The target is a DUF4258 domain-containing protein from a Syntrophomonadaceae bacterium, possibly a single domain of it.

Target sequence: MDIVVSQHAIKRYRKRTFSFDQSDQEVEALLANVVQKGQILSRRPGDVWELKYRDSYVVVDIDIDSDKVTVITFLGDQVYRRWAKKKEIMPRYVPRKVAR

The site has two parts. In one, helical Arg12, Lys15, Arg16 and Thr17 lead into a loop carrying Phe18, Phe20 and Asp21. In the other, Asp77 lies in a loop just before helical Val79, Tyr80, Arg82, Trp83 and Ala84. The binder is a 94-residue minibinder that faces this surface with helices 3 and 4.

Starting sequence: MSERERRAVRRTLRRLRRLAKKEDLKLSEIIEVLDDFIRESRSELARSIVQLFKNAIQKHPNASSSSLKEMVREFVEAFLEDLAEFEGFSPADQ

Here is the predicted structure of the unmutated complex.
């Protein structure tokens, strides 16, 4: 039930939506809303999950024992999500599987 | 990314950096540069990112010249980060 939004996710949100004048609090609220209303799309390596709400995609860590969800990063909207999938489909010679 | 595409990206970055230095920057001047790139580029990724920025900046039709310049500078940084991440474009390619 506790939602924590990382500073990294806030910075990534601004850069990928070009929302340079939104406050940390406004961005935090937007990203927390993805956790509250979003759906789980997939599980990533490292016991993290990808969530989607409307056109916003995030990566979260869900700690069931503490009832805490941490938004680790913001992936972007559908444009960025589609490109991330294309990169997985056409990996370079030896790509790392998960960016950390 | 092909050498032709690298040249298109370099030209567009050069134009945007020049706009960020103008005394009285207008939104229409930014849009012109973005549209030229979208028309010229053969990279679906690069076109999509530039289109996203075009859409975002058009939501600020009354932005001051200084605000527009800051948005252009931020975009150039973000665009380079995305190209490096997804296309392998590096500072050496500039």
């Amino acid at each position: 039930m506790d939602i924590v939004v990382s500073q990294h996710a806030i910075k990534r949100y601004r850069k990928r939506t070009f929302s340079f004048d939104q406050s940390d609090q406004e961005v935090e609220a937007l990203l927390a809303n993805v956790v509250q209303k979003g759906q789980i799309l997939s599980r990533r390596p490292g016991d993290v999950w990808e969530l989607k709400y409307r056109d916003s995609y995030v990566v979260v860590d869900i700690d069931i024992d503490s009832d805490k969800v941490t938004v680790i990063t913001f992936l972007g909207d559908q444009v960025y999500r589609r490109w991330a999938k294309k990169k997985e489909i056409m990996p370079r010679y030896v790509p790392r599987k998960v960016a950390r | 990314m092909s050498e032709r595409e690298r040249r298109a990206v370099r030209r567009t970055l050069r134009r945007l950096r020049r706009l960020a230095k103008k005394e009285d920057l207008k939104l229409s001047e930014i849009i012109e540069v973005l549209d030229d790139f979208i028309r010229e580029s053969r990279s679906e990724l690069a076109r999509s990112i530039v289109q996203l920025f075009k859409n975002a900046i058009q939501k600020h039709p009354n932005a001051s010249s200084s605000s527009l310049k800051e948005m252009v500078r931020e975009f150039v940084e973000a665009f380079l980060e995305d190209l490096a991440e997804f296309e392998g474009f590096s500072p050496a390619d500039q």

All structures and binding effects here are computed, not measured. Each step modifies the parent sequence, the best design so far, and is compared with it.

## Step 1: Phe53Gln and Glu77Met

Binder Phe53, in helix 3, packs against target Phe18, while binder Glu77, in helix 4, grazes target Lys15. With both replaced, predicted binding is sharply reduced, and the pair is dropped. No reliable complex emerges. Losing an aromatic partner for Phe18 is a plausible cause, though the replacements are not tested separately.

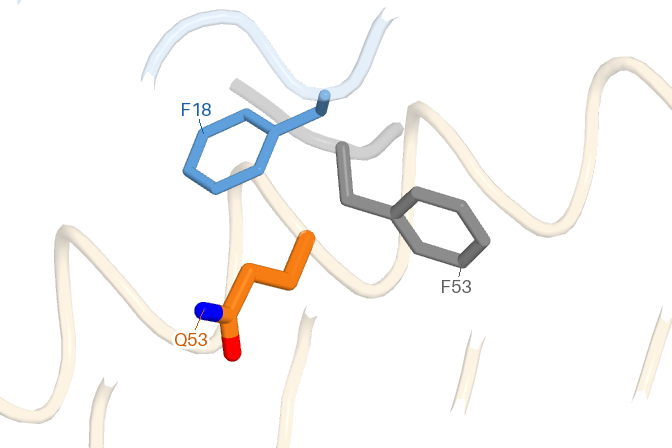
Phe53Gln beside target Phe18, with the old side chain gray, the new one orange and target residues blue. Here and below, any dashes link polar atoms that lie close in one sampled model; a bond that most other predictions lack is treated as absent in the text.

## Step 2: Ile49Met and Phe86Thr

Binder Ile49, in helix 3, rests on target Tyr80, and binder Phe86, in helix 4, lies against target Arg16. The variant ranks far worse and is set aside. Its placement is uncertain, perhaps because threonine covers much less surface than phenylalanine, or because flexible methionine fits less snugly than isoleucine.

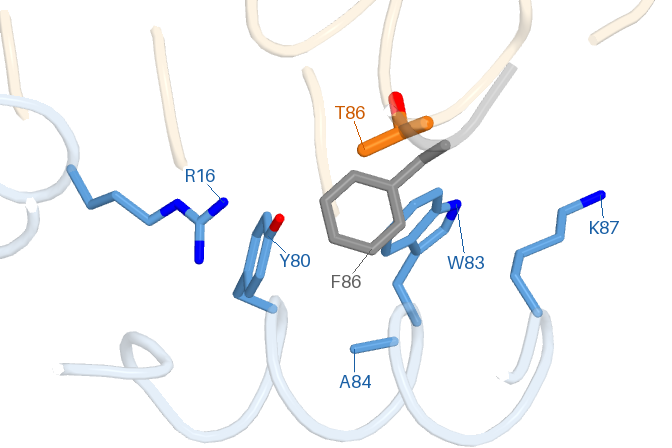
Phe86Thr with target Arg16, Tyr80, Trp83 and Ala84.

## Step 3: Leu45Ala and Phe53Leu

These replacements shrink two helix 3 side chains: Leu45, which contacts target Trp83, and Phe53, which contacts target Phe18. The result is a much poorer predicted binder, so the parent stays. There is no dependable pose to inspect, but keeping both positions hydrophobic is not enough, which suggests that size or shape matters.

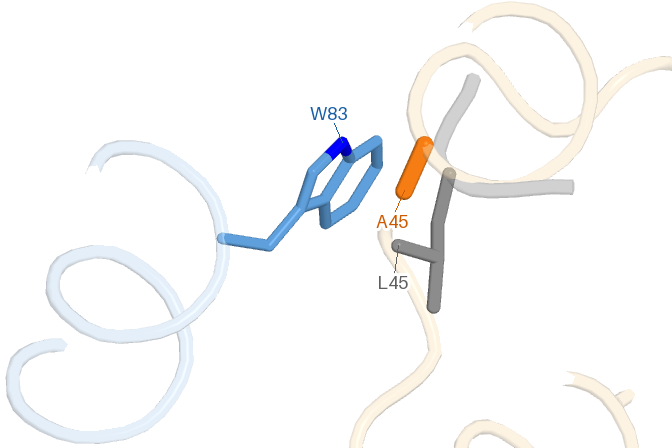
Leu45Ala, laid onto the parent's pose, beside target Trp83.

## Step 4: Leu52Lys and Glu87Phe

Binder Leu52, in helix 3, packs against target Phe18 and Tyr80, whereas binder Glu87, in helix 4, has no consistent partner. Predicted binding is greatly improved, and this becomes the parent sequence.

Lys52 still touches both rings and adds a salt bridge to target Asp77, a good use of lysine's long hydrocarbon stem and charged tip. Phe87 settles against target Trp83. Elsewhere, binder Glu44 gains packing on target Val79 and a hydrogen bond to Trp83, and binder Leu45 reaches Tyr80, while binder Glu74 draws away from target Phe20. Both replacements could contribute, and this step cannot divide the credit.

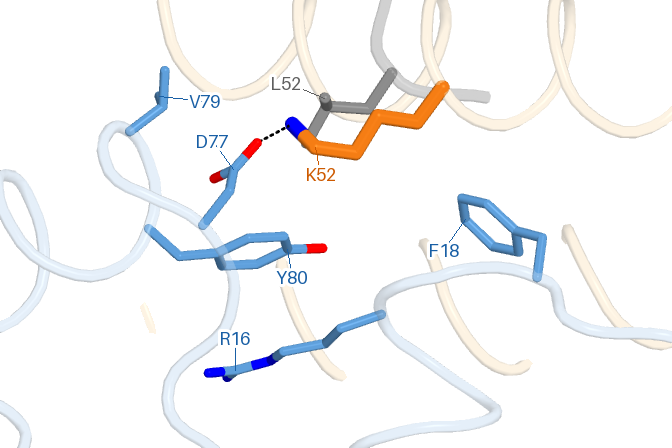
Leu52Lys with target Phe18, Asp77 and Tyr80.

## Step 5: Phe53Met and Phe75Met

Binder Phe53 now touches target Phe18 and Phe20, and binder Phe75, in helix 4, also meets Phe18. Exchanging both for methionine is predicted to impair binding severely, and neither is kept. The binder finds no well-defined position. Flexible chains probably substitute poorly for flat rings against this aromatic loop.

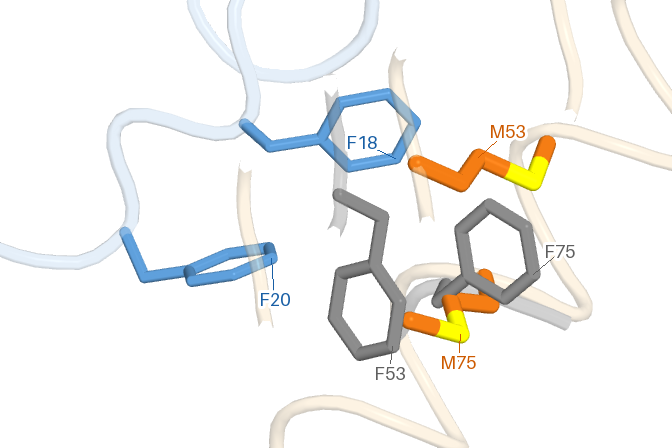
Phe53Met and Phe75Met with target Phe18 and Phe20.

## Step 6: Glu74Pro

Binder Glu74, in helix 4, only brushes target Phe20. The proline variant ranks far worse and is discarded. The marginal contact remains and binder Asp82 gains a salt bridge to target Lys15, but binder Glu44 loses its hydrogen bond to target Trp83 and binder Ile49 leaves target Phe18. Proline lacks the amide hydrogen a helix needs, so backbone strain is the likely explanation.

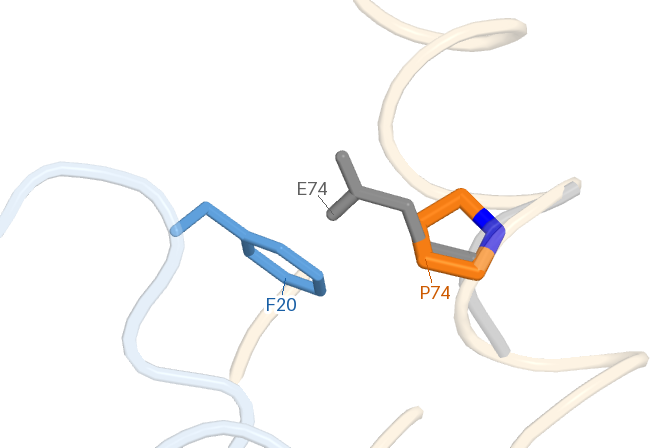
Glu74Pro near target Phe20.

## Step 7: Glu77Gln and Asp82Trp

Binder Glu77 makes only glancing contact with target Lys15. Binder Asp82, also in helix 4, forms a salt bridge with target Arg16 and both hydrogen-bonds to and packs on target Tyr80. Predicted binding is greatly reduced, leaving the parent in place.

Gln77 has no steady partner. Trp82 hydrogen-bonds to the Lys15 backbone and packs on target Arg16, Phe18, Val79 and Tyr80, but the pose shifts, and binder Glu44 loses its hold on target Val79, Arg82 and Trp83. The bulky ring probably displaces the binder while giving up aspartate's well-matched polar interactions.

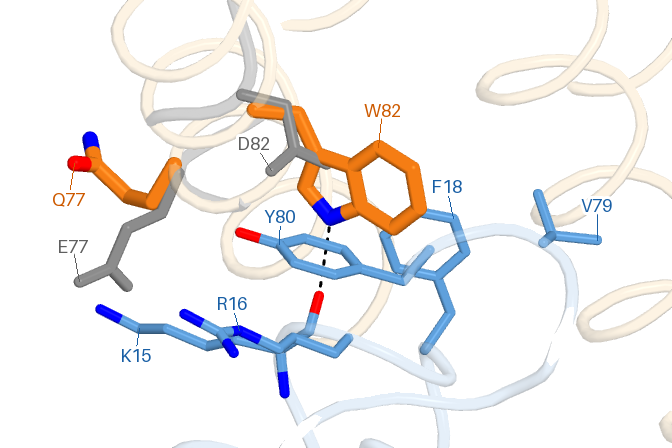
Asp82Trp and Glu77Gln, with the old binder laid onto the new pose, near target Lys15, Arg16, Phe18 and Tyr80.

## Step 8: Glu85Arg

Binder Glu85, in helix 4, forms salt bridges with target Arg12 and Arg16 and touches target Ile89. Reversing its charge gives a far poorer predicted binder, which is not retained. Arg85 sits close to both target arginines, so repulsion presumably replaces attraction. Binder Glu81 also loses its packing on target Lys15, and binder Glu44 its hydrogen bond to target Trp83.

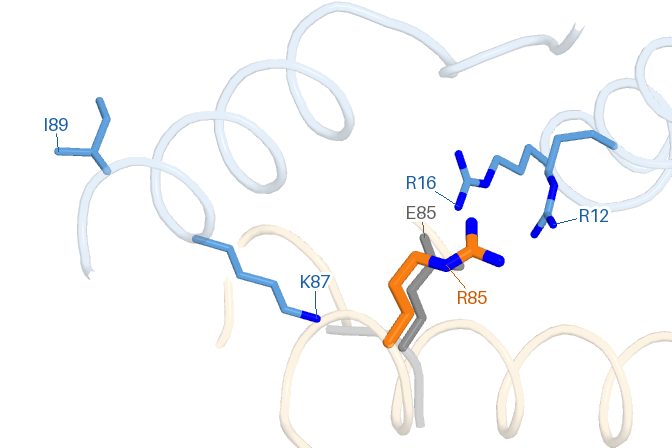
Glu85Arg with target Arg12 and Arg16.

## Step 9: Leu45Glu

Binder Leu45 nestles against target Val79, Tyr80 and Trp83. Glutamate here is predicted to impair binding strongly, so leucine stays. Glu45 still touches Val79 and Trp83 and finds a salt bridge to target Lys86, but it loses Tyr80, and neighboring binder Glu44 no longer hydrogen-bonds to Trp83. The new ion pair apparently cannot repay the cost of putting a carboxylate on a hydrophobic patch.

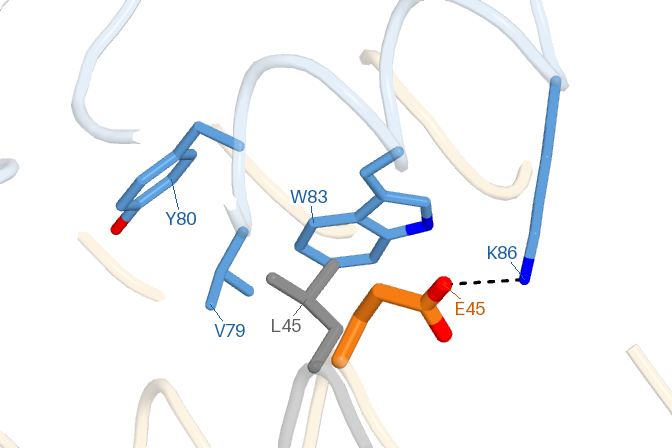
Leu45Glu with target Val79, Tyr80, Trp83 and Lys86.

## Step 10: Glu44Gln

Binder Glu44, in helix 3, packs on target Val79, pairs with target Arg82 and hydrogen-bonds to target Trp83. The glutamine version ranks worse and is dropped. Gln44 makes only faint contact with those residues. Since the two side chains are nearly the same shape, the negative charge seems to be what holds this one in place.

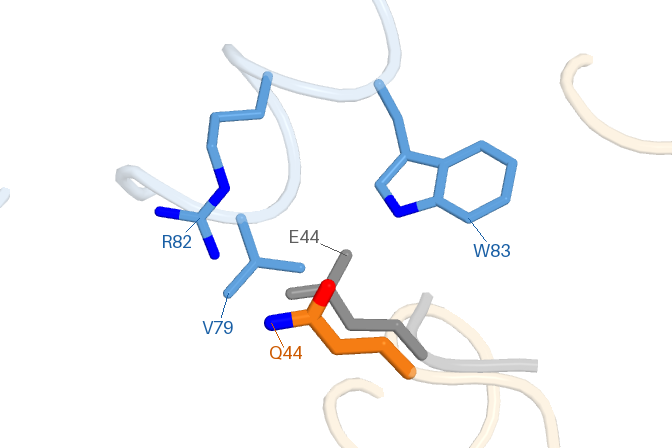
Glu44Gln with target Val79, Arg82 and Trp83.

## Step 11: Glu44Tyr and Met71Val

Binder Glu44, the partner of target Val79, Arg82 and Trp83, is replaced along with binder Met71, which rests on target Phe20 from helix 4. Predicted binding is much reduced, and the parent stands. Tyr44 keeps only the Val79 contact. Val71 still touches Phe20, but binder Phe53 no longer does. The missing carboxylate probably matters again, and the shorter valine may add to the loss.

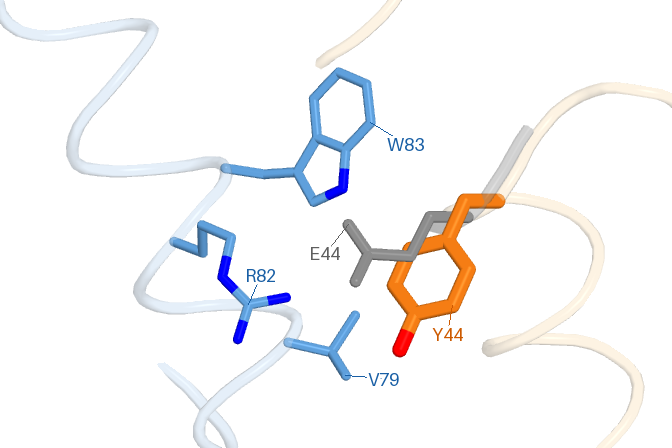
Glu44Tyr with target Val79, Arg82 and Trp83.

## Step 12: Leu45Met and Phe86Ile

Binder Leu45 contacts target Val79, Tyr80 and Trp83, while binder Phe86 lies among target Arg16, Tyr80, Trp83, Ala84 and Ile89. This pair ranks far worse and goes no further. No trustworthy pose is obtained. A branched isoleucine may be unable to fill the ring's place between the two parts of the site, although Met45 could share the blame.

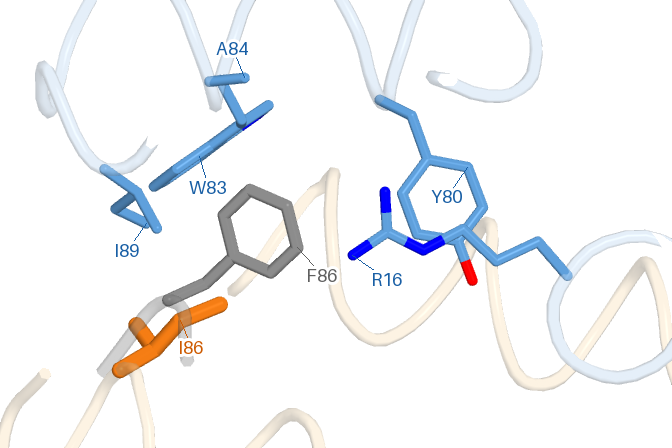
Phe86Ile, laid onto the parent's pose, with target Arg16, Tyr80, Trp83, Ala84 and Ile89.

## Step 13: Glu81Asp

Binder Glu81, in helix 4, packs along target Lys15 and forms a salt bridge with it. Shortening it leaves predicted binding essentially unchanged, and the parent keeps glutamate. Asp81 gives up the packing but preserves the salt bridge, suggesting that the packing adds little.

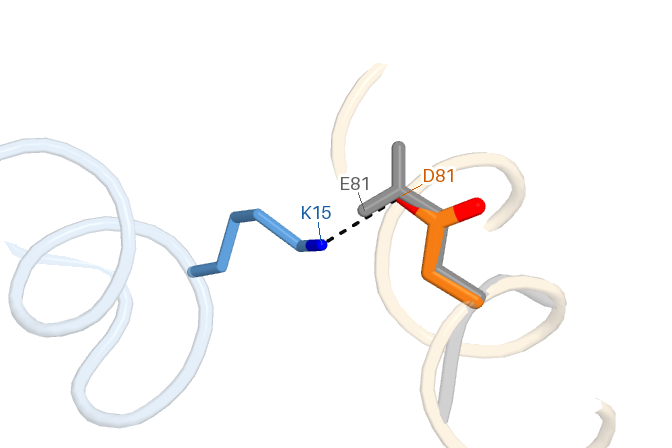
Glu81Asp, with the old binder laid onto the new pose, beside target Lys15.

## Step 14: Ser48His

Binder Ser48, in helix 3, touches target Val79. With histidine, the design is a better predicted binder and becomes the parent sequence. His48 hydrogen-bonds to target Asp77 and packs against Asp77, Val79 and Tyr80. Its ring likely fills space that serine left open while offering a polar group to the carboxylate.

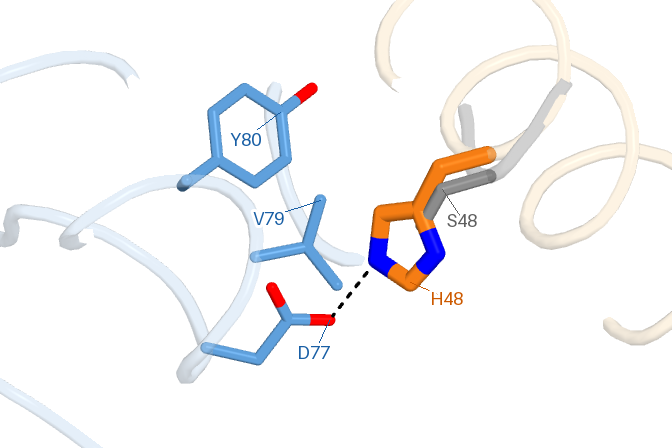
Ser48His with target Asp77, Val79 and Tyr80.

## Step 15: Phe87Met

Binder Phe87 lies against target Trp83. The methionine variant ranks about the same and is not adopted. Met87 only skims Trp83, while binder Ala56 gains contact with target Phe20 and binder Phe86 with target Lys87. Either close packing at position 87 is dispensable or those gains offset its loss.

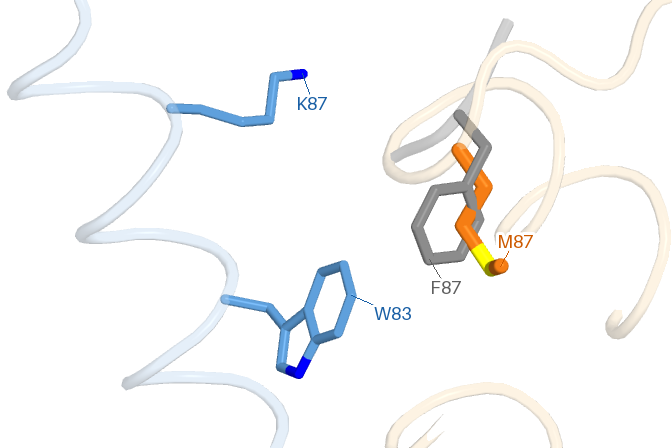
Phe87Met with target Trp83 and Lys87.

## Step 16: Phe87Tyr

This replacement adds a hydroxyl to the same binder ring on target Trp83. Predicted binding is effectively unchanged, so phenylalanine remains. Tyr87 maintains the packing, and binder Glu85 picks up a salt bridge with target Lys87 to no evident advantage. The position appears fairly tolerant.

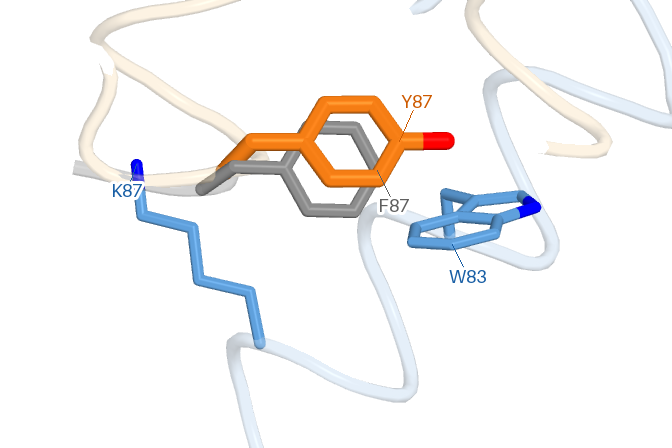
Phe87Tyr with target Trp83 and Lys87.

## Step 17: Glu77Lys and Phe87Glu

Binder Glu77 lightly touches target Lys15, and binder Phe87 packs on target Trp83. Together the replacements are predicted to impair binding, and both are dropped. Lys77 finds no stable contact, Glu87 still touches Trp83, and binder Glu85 loses its salt bridge to target Arg12. Either a positive charge near the basic patch or a carboxylate against tryptophan could be responsible.

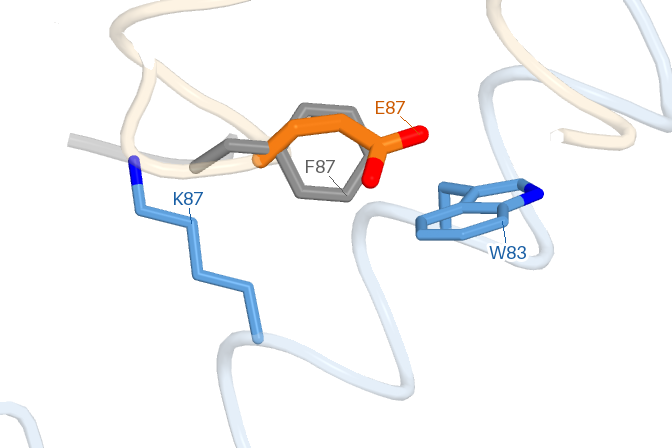
Phe87Glu with target Trp83 and Lys87.

## Step 18: Leu45Asn and Glu77Gly

In this parent, binder Leu45 packs on target Tyr80 and Trp83, and binder Glu77 remains at the fringe of target Lys15. The variant ranks far worse and is rejected. Asn45 touches and hydrogen-bonds to Trp83, but both it and binder His48 lose Tyr80, and binder Glu44 loses its bonds to target Arg82 and Trp83. A polar residue again seems ill suited to position 45, and Gly77, which has no steady contact, may loosen helix 4.

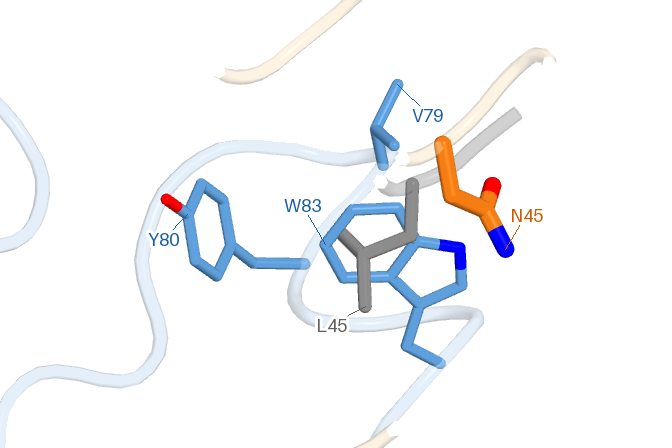
Leu45Asn with target Val79, Tyr80 and Trp83.

## Step 19: Ile49Thr and Phe53Gln

Binder Ile49 contacts target Phe18 and Tyr80, and binder Phe53 contacts target Phe18 and Phe20. Making both polar yields a much poorer predicted binder, and the parent is retained. The complex cannot be modelled with confidence, probably because the target's rings lose their hydrophobic cover.

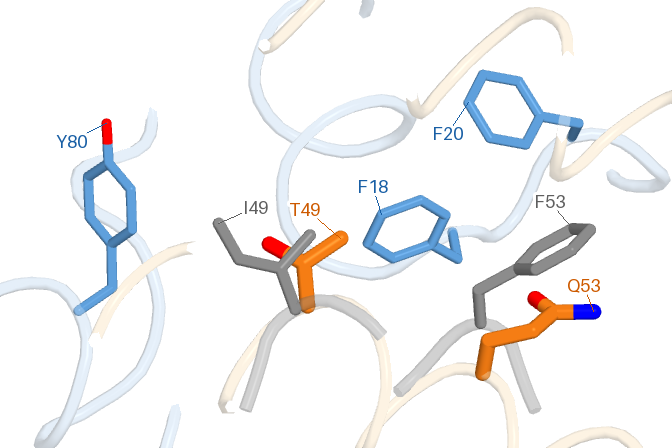
Phe53Gln and Ile49Thr with target Phe18, Phe20 and Tyr80.

## What the target wants

The best design comes from step 14 and carries Ser48His, Leu52Lys and Glu87Phe. It ranks far better than the start, and its interface is predicted with confidence.

Final sequence: MSERERRAVRRTLRRLRRLAKKEDLKLSEIIEVLDDFIRESRSELARHIVQKFKNAIQKHPNASSSSLKEMVREFVEAFLEDLAEFFGFSPADQ

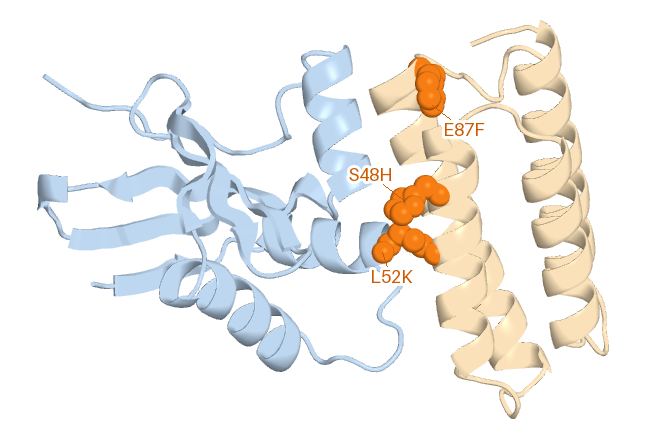
The whole final complex, with the target pale blue, the binder pale orange and side chains that differ from the start as orange spheres.

The predictions favor full-sized hydrophobic side chains against the target's aromatic residues. Binder Ile49, Phe53, Met71 and Phe75 cover the loop bearing target Phe18 and Phe20, while binder Leu45 and Phe86 meet target Tyr80 and Trp83. Of these, only Leu45 is tested alone, so the case for the others rests on paired replacements. Binder position 87 accepts phenylalanine, tyrosine or methionine about equally.

Around that core, the predictions favor complementary polar groups. Binder Glu44 faces target Arg82 and Trp83, and binder Glu81 (or aspartate), Asp82 and Glu85 face the basic patch of target Arg12, Lys15 and Arg16. Target Asp77 is served by binder His48 and Lys52, which combine a polar interaction with packing.

The changes to avoid are smaller or polar residues in the hydrophobic core, loss of the acid at binder position 44, a positive charge at 85, proline within helix 4, and probably bulk at 82. A new salt bridge or hydrogen bond appears most useful when it leaves the existing packing intact.